The target was the flagellar protein FliT from Methylophaga thiooxydans.

Target sequence: MSDTDIINQTIQLTLQSIAFAEQAEWEQLQQNEAKRQAMITSLNNLDFDDSDASSMRHQITQLIDLNETLSALCVAERDKMAVEIKHINKGKKATSAYMK

Starting minibinder sequence: KDDKKDDKKDKKKEKEKKRLKKLGKTMLEEADEMAKEIAKRLAEKGSPPDAKYAKIVFKIYKRPIKTNLNLQMILLQ

Modelled complex:
Amino acid sequence: MSDTDIINQTIQLTLQSIAFAEQAEWEQLQQNEAKRQAMITSLNNLDFDDSDASSMRHQITQLIDLNETLSALCVAERDKMAVEIKHINKGKKATSAYMK
Amino acid sequence: KDDKKDDKKDKKKEKEKKRLKKLGKTMLEEADEMAKEIAKRLAEKGSPPDAKYAKIVFKIYKRPIKTNLNLQMILLQ
């Protein structure tokens, strides 16, 4: 498998993770992230001194952009949950104050 | 003179690498504290699916942060 193929496969896995996050399929996202992380570990072995170095840097830049999209989707879900917990905390604190 | 200019550029890259690592560590620590609080509150509601999905989301959220930092480090080299 060439270095370019490894990057392309990582891009495809990232697109799959984005689709799972958009569909709120968090368990499938977790499984896909395990595959994606293994591929990302392989990227540490890329050889940018090759004739494909410019193309590979462009592909990594594309991957960073896609990864930022995935991060934003996960952050949005985190923030949604944080808002729910903030409302629960506010009601719980008011109840505790009344019981004193 | 030219040697000092090249050393200054290398120091700028290394300083930026340190800033990125520190930013990532701070974001991960904040995410961990929020994840603990959210999981605690969802478990108190007594809804097992809510607590399960919260753990998954807060576990997954950190991976793209670590990945972004790793990919940016790869581009710097």
């Amino acid at each position: 498998m060439s270095d370019t193929d490894i990057i392309n496969q990582t891009i495809q896995l990232t697109l799959q993770s984005i689709a799972f996050a958009e569909q709120a399929e968090w368990e499938q996202l977790q499984q896909n992230e395990a595959k994606r992380q293994a591929m990302i570990t392989s990227l540490n072995n890329l050889d940018f001194d090759d004739s494909d170095a410019s193309s590979m840097r462009h592909q990594i830049t594309q991957l960073i952009d896609l990864n930022e999209t995935l991060s934003a989707l996960c952050v949005a879900e985190r923030d949604k949950m944080a808002v729910e917990i903030k409302h629960i905390n506010k009601g719980k604190k008011a109840t505790s104050a009344y019981m004193k | 003179k030219d040697d000092k200019k090249d050393d200054k550029k290398d120091k700028k890259k290394e300083k930026e690498k340190k800033r990125l690592k520190k930013l990532g560590k701070t974001m991960l620590e904040e995410a961990d504290e929020m994840a603990k609080e959210i999981a605690k509150r969802l478990a108190e509601k007594g809804s097992p699916p809510d607590a399960k999905y919260a753990k998954i989301v807060f576990k997954i959220y950190k991976r793209p942060i670590k990945t972004n930092l790793n990919l940016q480090m790869i581009l710097l080299q």

All structures and outcomes described here are model predictions, and none was measured in an experiment.

## Mutant 1

Glu44Asn/Ile56Asn/Leu75Asp was predicted to diminish binding, and the starting design remained the template. The mutant could not be placed reliably on FliT. In the binder's second helix, Ile56 had rested against the target's Trp26, Glu27 and Gln30, and Leu75 against its Arg57, Ile60 and Ile64. Glu44, in the first helix, had only grazed FliT. Making those hydrophobic anchors polar or charged plausibly undermined the interface, although the mutations were not tested separately.

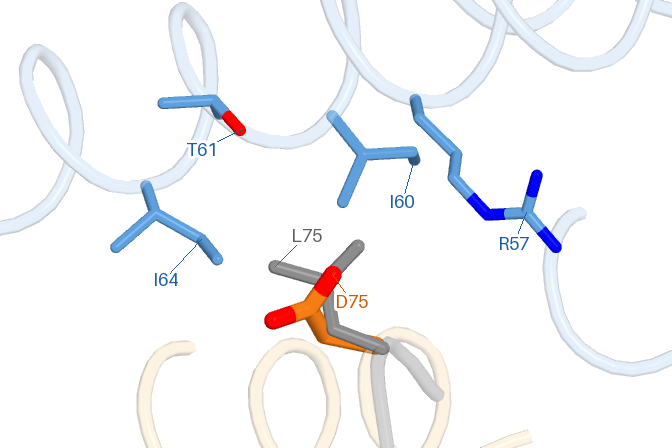
Leu75Asp beside target Arg57, Ile60, Thr61 and Ile64, with the old side chain in gray, the new one in orange and target residues in blue. Here and below, any dashes link polar atoms that lie close in one sampled model; only those that persist from model to model count as bonds in the text.

## Mutant 2

Asp50Leu was expected to be a stronger binder and became the template. Asp50, early in the second helix, had made no lasting contact, whereas leucine lightly touched FliT's Met81, Glu84 and Ile88. The pose also shifted: binder Leu42 met target Ile85, and binder Tyr53 left target Glu27 to hydrogen-bond with Trp26 and Glu77. Removing a negative charge near a largely hydrophobic patch and a glutamate may have allowed the better fit.

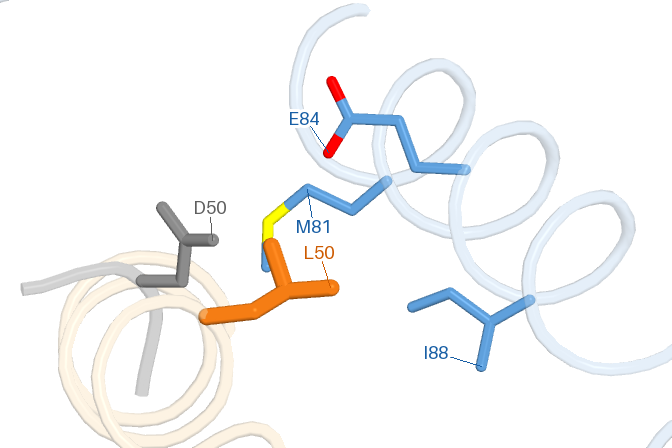
Asp50Leu with target Met81, Glu84 and Ile88.

## Mutant 3

Lys59Gln/Thr67Ser left predicted binding about the same, so the template stood. Both sites lay in the second helix. Lysine and glutamine at 59 each just brushed FliT's Gln30. Ser67 preserved threonine's hydrogen bond to target Gln37 but gave up its packing against Ile40 and Asn67, suggesting that the threonine methyl group was dispensable here.

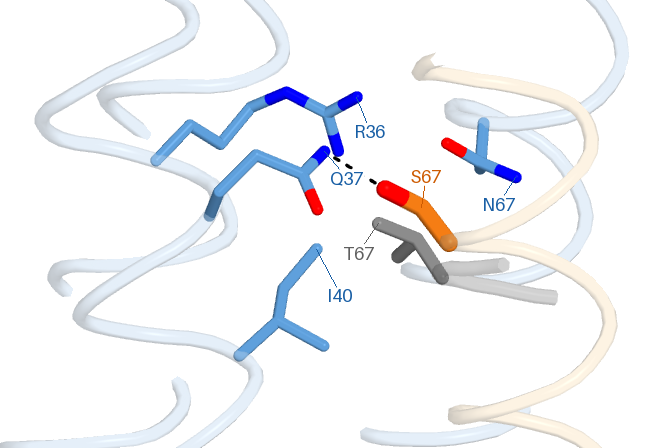
Thr67Ser with target Arg36, Gln37, Ile40 and Asn67.

## Mutant 4

Lys45Ile/Leu71Gly was predicted to diminish binding sharply, and it was discarded. No dependable bound structure emerged. Lys45, at the end of the binder's first helix, had hydrogen-bonded to FliT's Asn89, while Leu71 in the second helix had lain against its Leu63 and Ile64. Glycine removes that hydrophobic contact and tends to destabilize helices, which offered a plausible explanation, but the change at 45 could also have contributed.

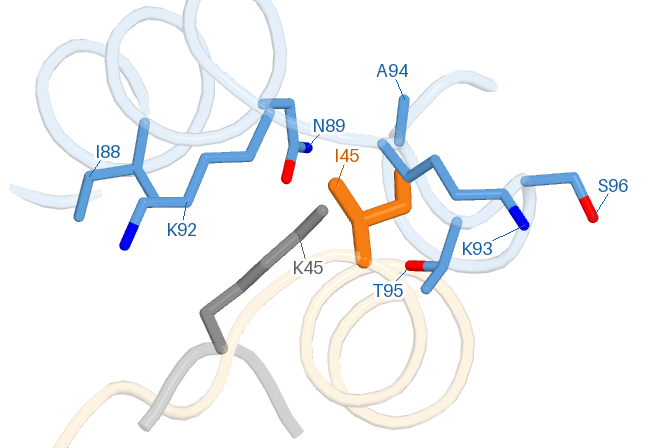
Lys45Ile near target Ile88, Asn89 and Lys92, with the mutant laid onto the template's pose.

## Mutant 5

Tyr53Thr was expected to bind about as well as the template, which was retained. Tyrosine at this second-helix site had hydrogen-bonded to FliT's Trp26 and Glu77 and nestled against both of them and Met81. Threonine kept only the packing with Trp26 and Met81. Apparently neither the aromatic ring nor its hydrogen bonds were essential.

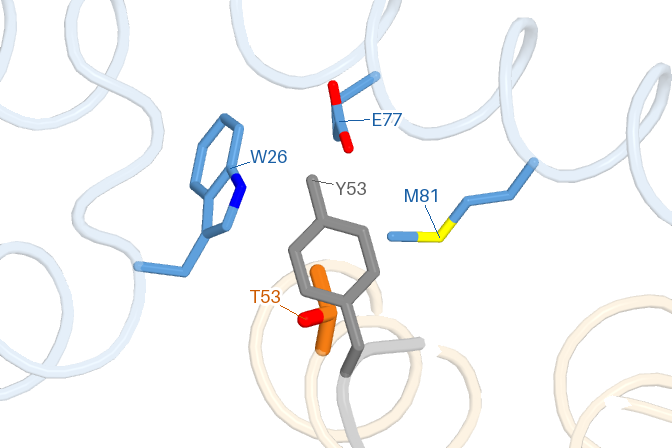
Tyr53Thr with target Trp26, Glu77 and Met81.

## Mutant 6

Ile38Met/Gln72Lys was predicted to boost binding, and both mutations were carried forward. In the first helix, Ile38 had contacted FliT's Ile85, and the longer, more flexible methionine reached Ala82 as well. In the second helix, Gln72 had scarcely met target Ile64, whereas lysine lay against it and formed a salt bridge with Glu68. Wider hydrophobic coverage, the new charge pair or both could have outweighed the contacts lost elsewhere, including that of binder Val57 with target Trp26.

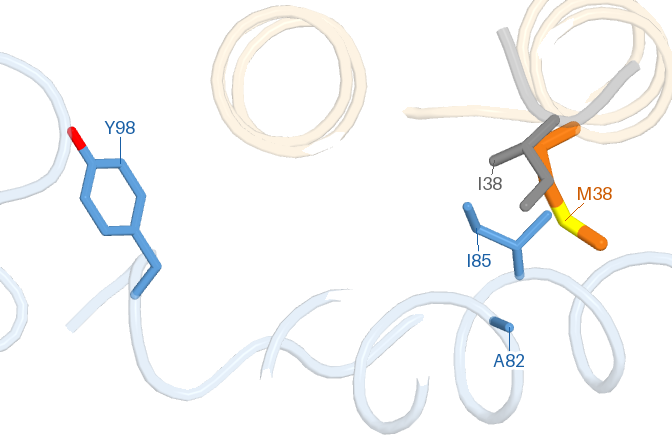
Ile38Met with target Ala82, Ile85 and Tyr98.

## Mutant 7

With Lys40Ser/Arg41Thr/Lys45Leu, predicted binding hardly moved, and the template was unchanged. All three sites were in the first helix. Position 40 made no sustained contact in either form, Thr41 touched FliT's Ile85 as arginine had, and Leu45 took over lysine's contact with Ile88. Long basic side chains offer nonpolar stems to such isoleucines, and the uncharged replacements seemed to serve equally well.

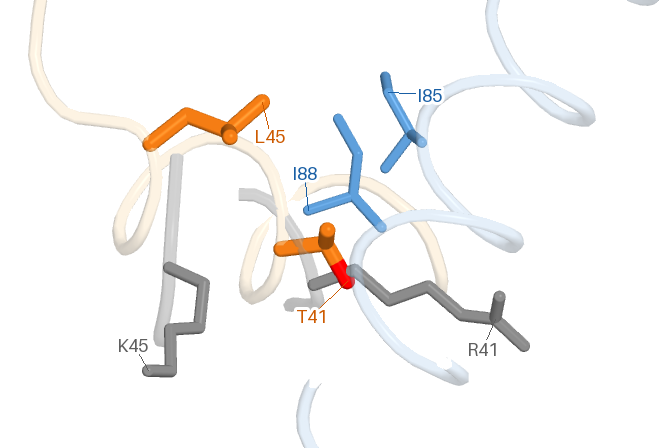
Lys45Leu and Arg41Thr with target Ile85 and Ile88, with the old binder laid onto the new pose.

## Mutant 8

Leu42Gln was expected to be a much weaker binder and was dropped. Leucine at this first-helix position had sat against FliT's Ile85, and with glutamine there was no trustworthy placement of the binder. An amide is a poor partner for isoleucine, so the site probably needed a hydrophobic side chain. Leu42 may also have helped hold the binder's helices together, though the target contacts could not show that.

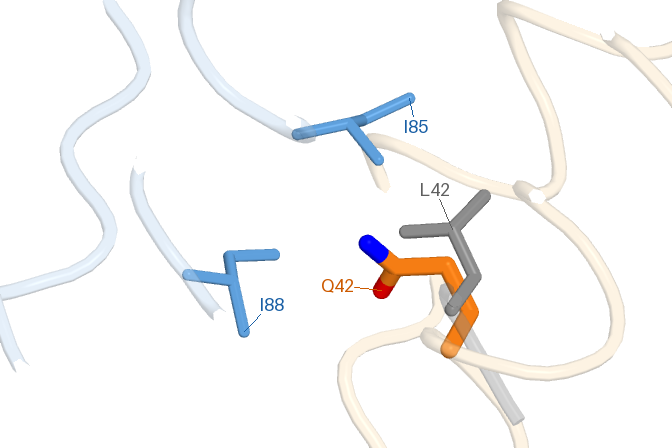
Leu42Gln near target Ile85 and Ile88, with the mutant laid onto the template's pose.

## Mutant 9

Gly46Gln/Leu50Met was predicted to diminish binding, leaving the template in place. Gly46, in the loop between the binder's helices, had no persistent partner, and glutamine added a contact with FliT's Ile88. Met50 also touched Ile88 but lost leucine's contact with Met81. That loss may have mattered, or the turn may have relied on backbone angles that glycine adopts most easily.

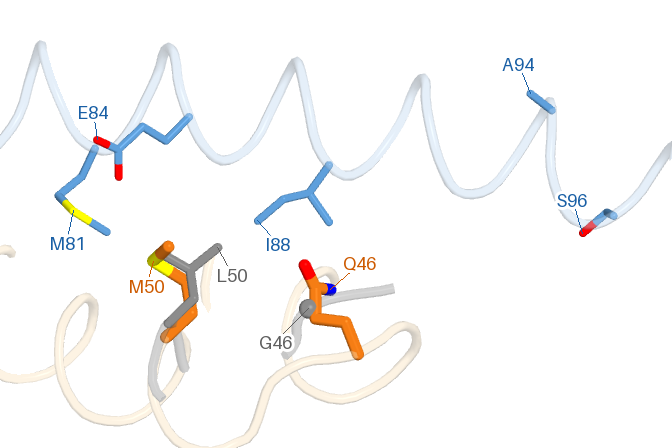
Leu50Met and Gly46Gln with target Met81, Glu84, Ile88, Ala94 and Ser96.

## Mutant 10

Lys45Leu/Pro64Ala was predicted to boost binding greatly and became the template. Leu45 added FliT's Ile85 to the existing contact with Ile88. Midway along the second helix, Ala64 kept proline's backbone hydrogen bond to target Asn67 and its contact with Ser71, but not that with Leu70. Binder Val57 and Ile60 now met target Trp26, and binder Met38 met target Met81, while binder Val57 and Tyr61 left target Arg78.

Proline disrupts a helix's backbone hydrogen bonding, so alanine may have let this helix seat better. Leu45 had brought no evident gain in mutant 7, but Ala64 was never tested alone, and the improvement could be assigned only to the pair.

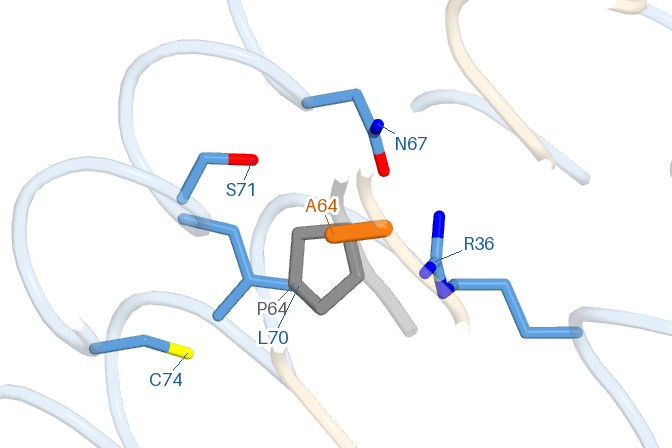
Pro64Ala with target Arg36, Asn67, Leu70, Ser71 and Cys74.

## Mutant 11

Lys52Asn/Ile74Val made no appreciable difference to predicted binding and was not adopted. Near the start of the second helix, Asn52 lost lysine's salt bridge with FliT's Glu27. Near its end, the smaller Val74 kept target Asn44 and Phe48 but no longer reached Leu43. The binder's terminal Gln77 traded a hydrogen bond with target Arg57 for one to the backbone of Asn44. These outlying contacts seemed to have some slack.

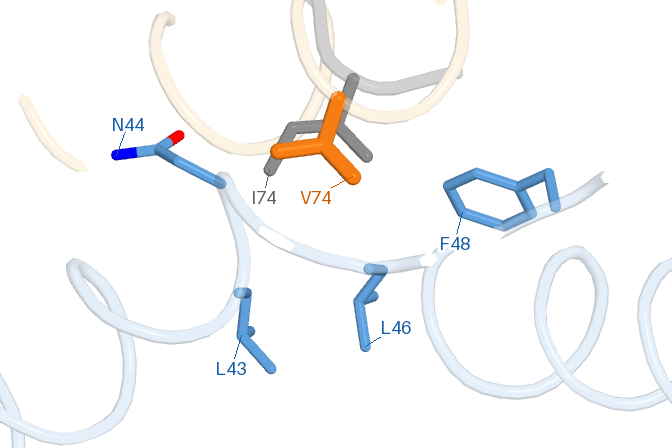
Ile74Val with target Leu43, Asn44, Leu46 and Phe48.

## Mutant 12

Leu45Lys/Tyr53Lys/Asn68Met was expected to be a stronger binder, and it replaced the template. The restored Lys45 kept FliT's Ile85 and Ile88 and reached Asn89 too. Lys53 gave up tyrosine's hydrogen bonds and its contact with target Trp26, but lay along Glu77 and Met81 and formed a salt bridge with Glu77. In the second helix, Met68 only skimmed target Asn67, and asparagine had been similarly marginal. Binder Leu50 also gained a contact with target Met81. Lysine's nonpolar stem and charged tip suited a site between a methionine and a glutamate, though no single mutation could be credited.

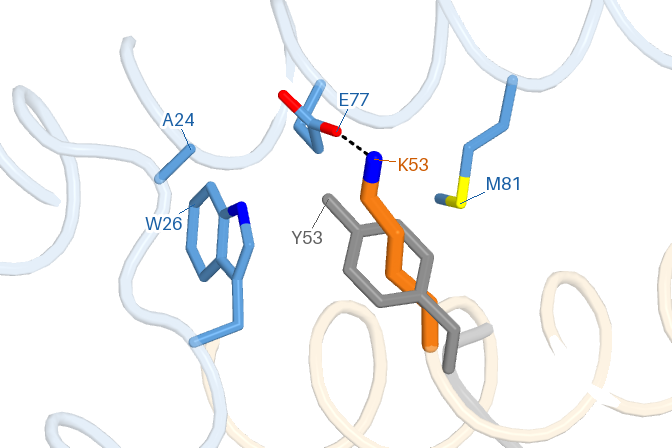
Tyr53Lys with target Ala24, Trp26, Glu77 and Met81.

## Mutant 13

Predicted binding was essentially unchanged by Ile56Leu/Tyr61Ile, and the template was kept. In the second helix, Leu56 still touched FliT's Gln30 but lost Trp26, with which binder Ile60 also lost contact. Ile61 retained tyrosine's contacts with target Cys74 and Val75 and added Arg78. Either these hydrophobic substitutions were each tolerated or their effects offset one another.

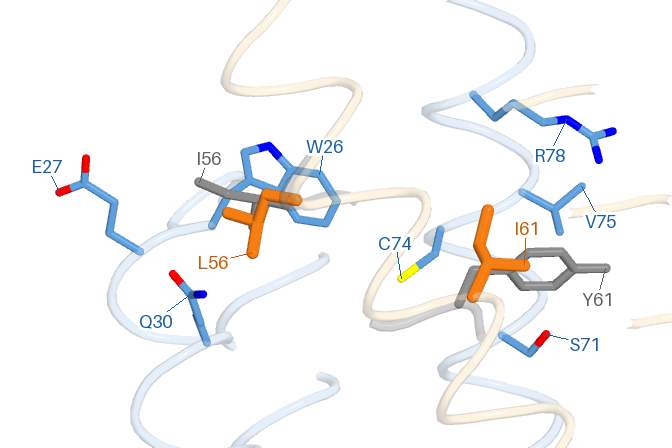
Tyr61Ile and Ile56Leu with target Trp26, Glu27, Gln30, Cys74, Val75 and Arg78.

## Mutant 14

Lys45Leu/Ala54Val/Ile60Phe was expected to be a weaker binder and was set aside. Leu45 exchanged FliT's Ile85 for Lys92, and Val54, in the second helix, touched Met81 just as alanine had. Further along that helix, Ile60 had fitted among target Trp26, Leu29 and Cys74. Phenylalanine lost Cys74 and extended toward the polar Gln30 and Glu33, while binder Ile56 lost target Trp26 and Gln30. The ring may have been too bulky, displacing a neighbour from the surface.

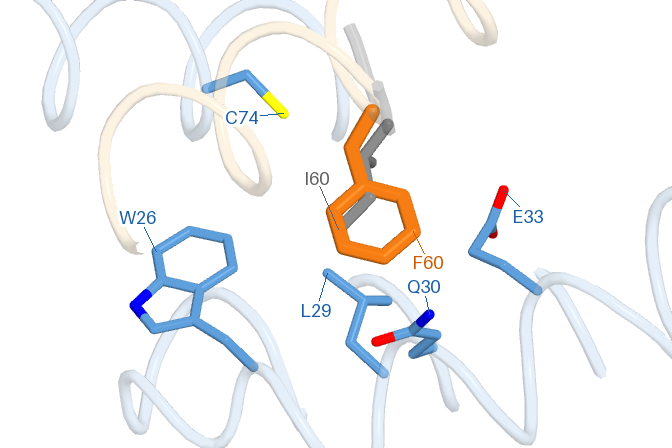
Ile60Phe with target Trp26, Leu29, Gln30, Glu33 and Cys74.

## Mutant 15

Asp7Lys/Lys45Leu was predicted neither to boost nor to diminish binding, so the template stayed. Position 7, early in the first helix, had no stable contact with either charge. Leu45 held on to FliT's Ile85 and Ile88 and swapped Asn89 for Lys92, with which it made a backbone hydrogen bond. As in mutant 7, leucine and lysine looked interchangeable at this site.

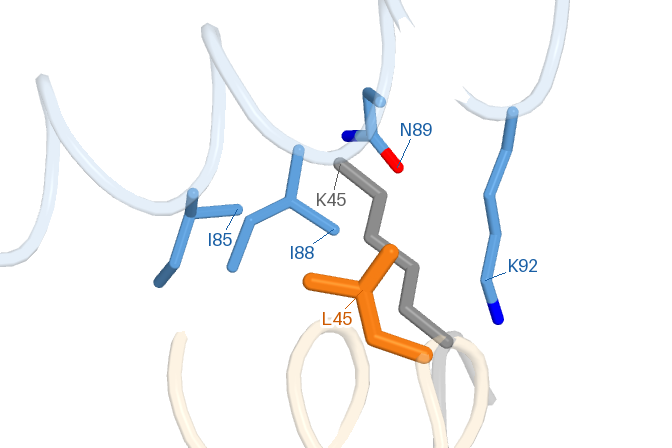
Lys45Leu with target Ile85, Ile88, Asn89 and Lys92.

## Mutant 16

Lys45Leu/Ile60Phe was predicted to diminish binding severely and was rejected. Leu45 touched only FliT's Ile88. Phe60 lost both target Trp26 and Cys74, keeping Leu29 and again reaching Gln30 and Glu33. Binder Lys52 lost its salt bridge to target Glu27, and binder Ile56 and Leu71 also shed contacts. Because Leu45 had been tolerated on this template in mutant 15, a poor fit of Phe60 was the likelier cause, although it was never tested alone. Why the drop exceeded that of mutant 14, which also carried Val54, was uncertain.

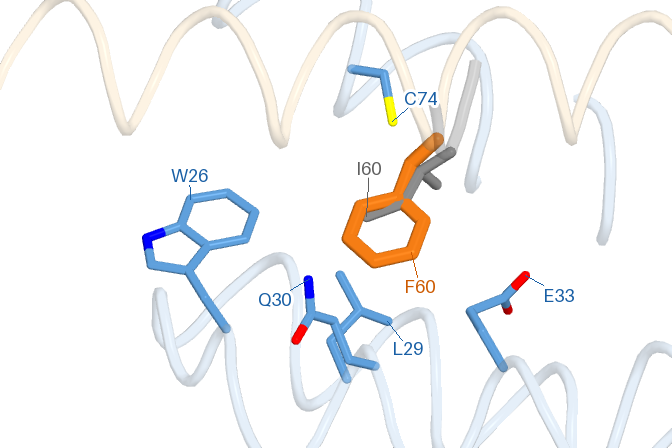
Ile60Phe among target Trp26, Leu29, Gln30, Glu33 and Cys74.

## Mutant 17

Lys45Tyr/Ala54Leu was expected to be about as strong a binder as the template and did not replace it. Tyr45 kept FliT's Ile88 and Asn89 but lost Ile85. Leu54 contacted target Met81, as alanine had, without gaining another partner. Both sites appeared to have room for extra bulk but little use for it.

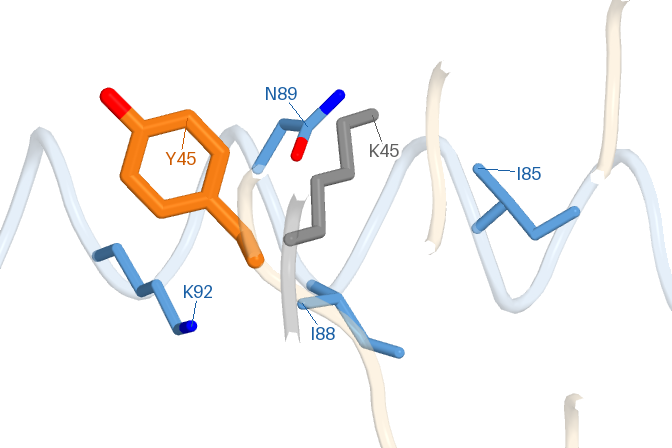
Lys45Tyr with target Ile85, Ile88, Asn89 and Lys92.

## The final design

The best design was mutant 12, which was expected to be a far stronger binder than the starting design and had a confidently predicted interface. It carried Ile38Met/Asp50Leu/Tyr53Lys/Pro64Ala/Asn68Met/Gln72Lys, with position 45 back at its original lysine.

Final sequence: KDDKKDDKKDKKKEKEKKRLKKLGKTMLEEADEMAKEMAKRLAEKGSPPLAKKAKIVFKIYKRAIKTMLNLKMILLQ

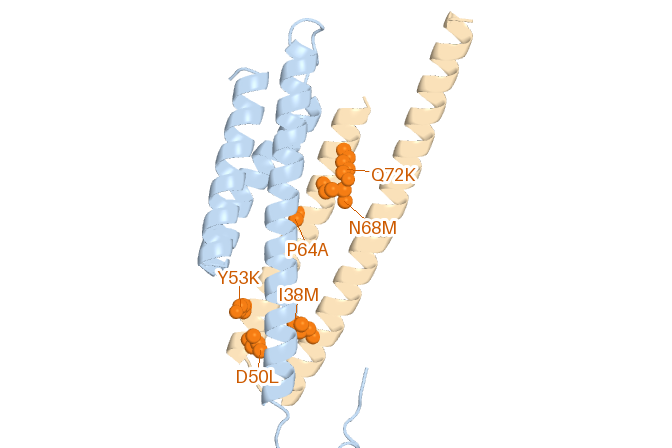
The final complex, with the target in pale blue, the binder in pale orange and side chains that differ from the start as orange spheres.

## What FliT wanted from a binder

The predictions favored a long helix presenting hydrophobic side chains along FliT, supported by a second contact patch from the other helix. Around the target's Met81 and Ile85, the binder used Met38, Leu42 and Leu50. Single mutations gave the clearest evidence here: leucine was preferred to glutamine at 42 and to aspartate at 50. Around target Trp26, Leu29 and Cys74, the favored arrangement was medium-sized aliphatic residues at binder positions 56, 57 and 60. At the far end, binder Leu71, Ile74 and Leu75 covered target Leu43, Phe48, Ile60, Leu63 and Ile64.

Between those patches, the best designs had a small, helix-friendly alanine at binder position 64 and a hydroxyl at 67 for the target's Gln37. Binder Lys53, beside target Glu77, and Lys72, near target Glu68, each arrived in an improved mutant, though with other mutations, and the salt bridge from binder Lys52 appeared optional. Binder positions 45, 53, 54 and 61 accepted varied side chains.

The predictions argued most directly against glutamine at binder position 42 and aspartate at 50. On evidence from combined mutations, they also disfavored polar residues at 56 and 75, glycine at 71, proline at 64, phenylalanine at 60, and replacing the loop's Gly46 together with Leu50.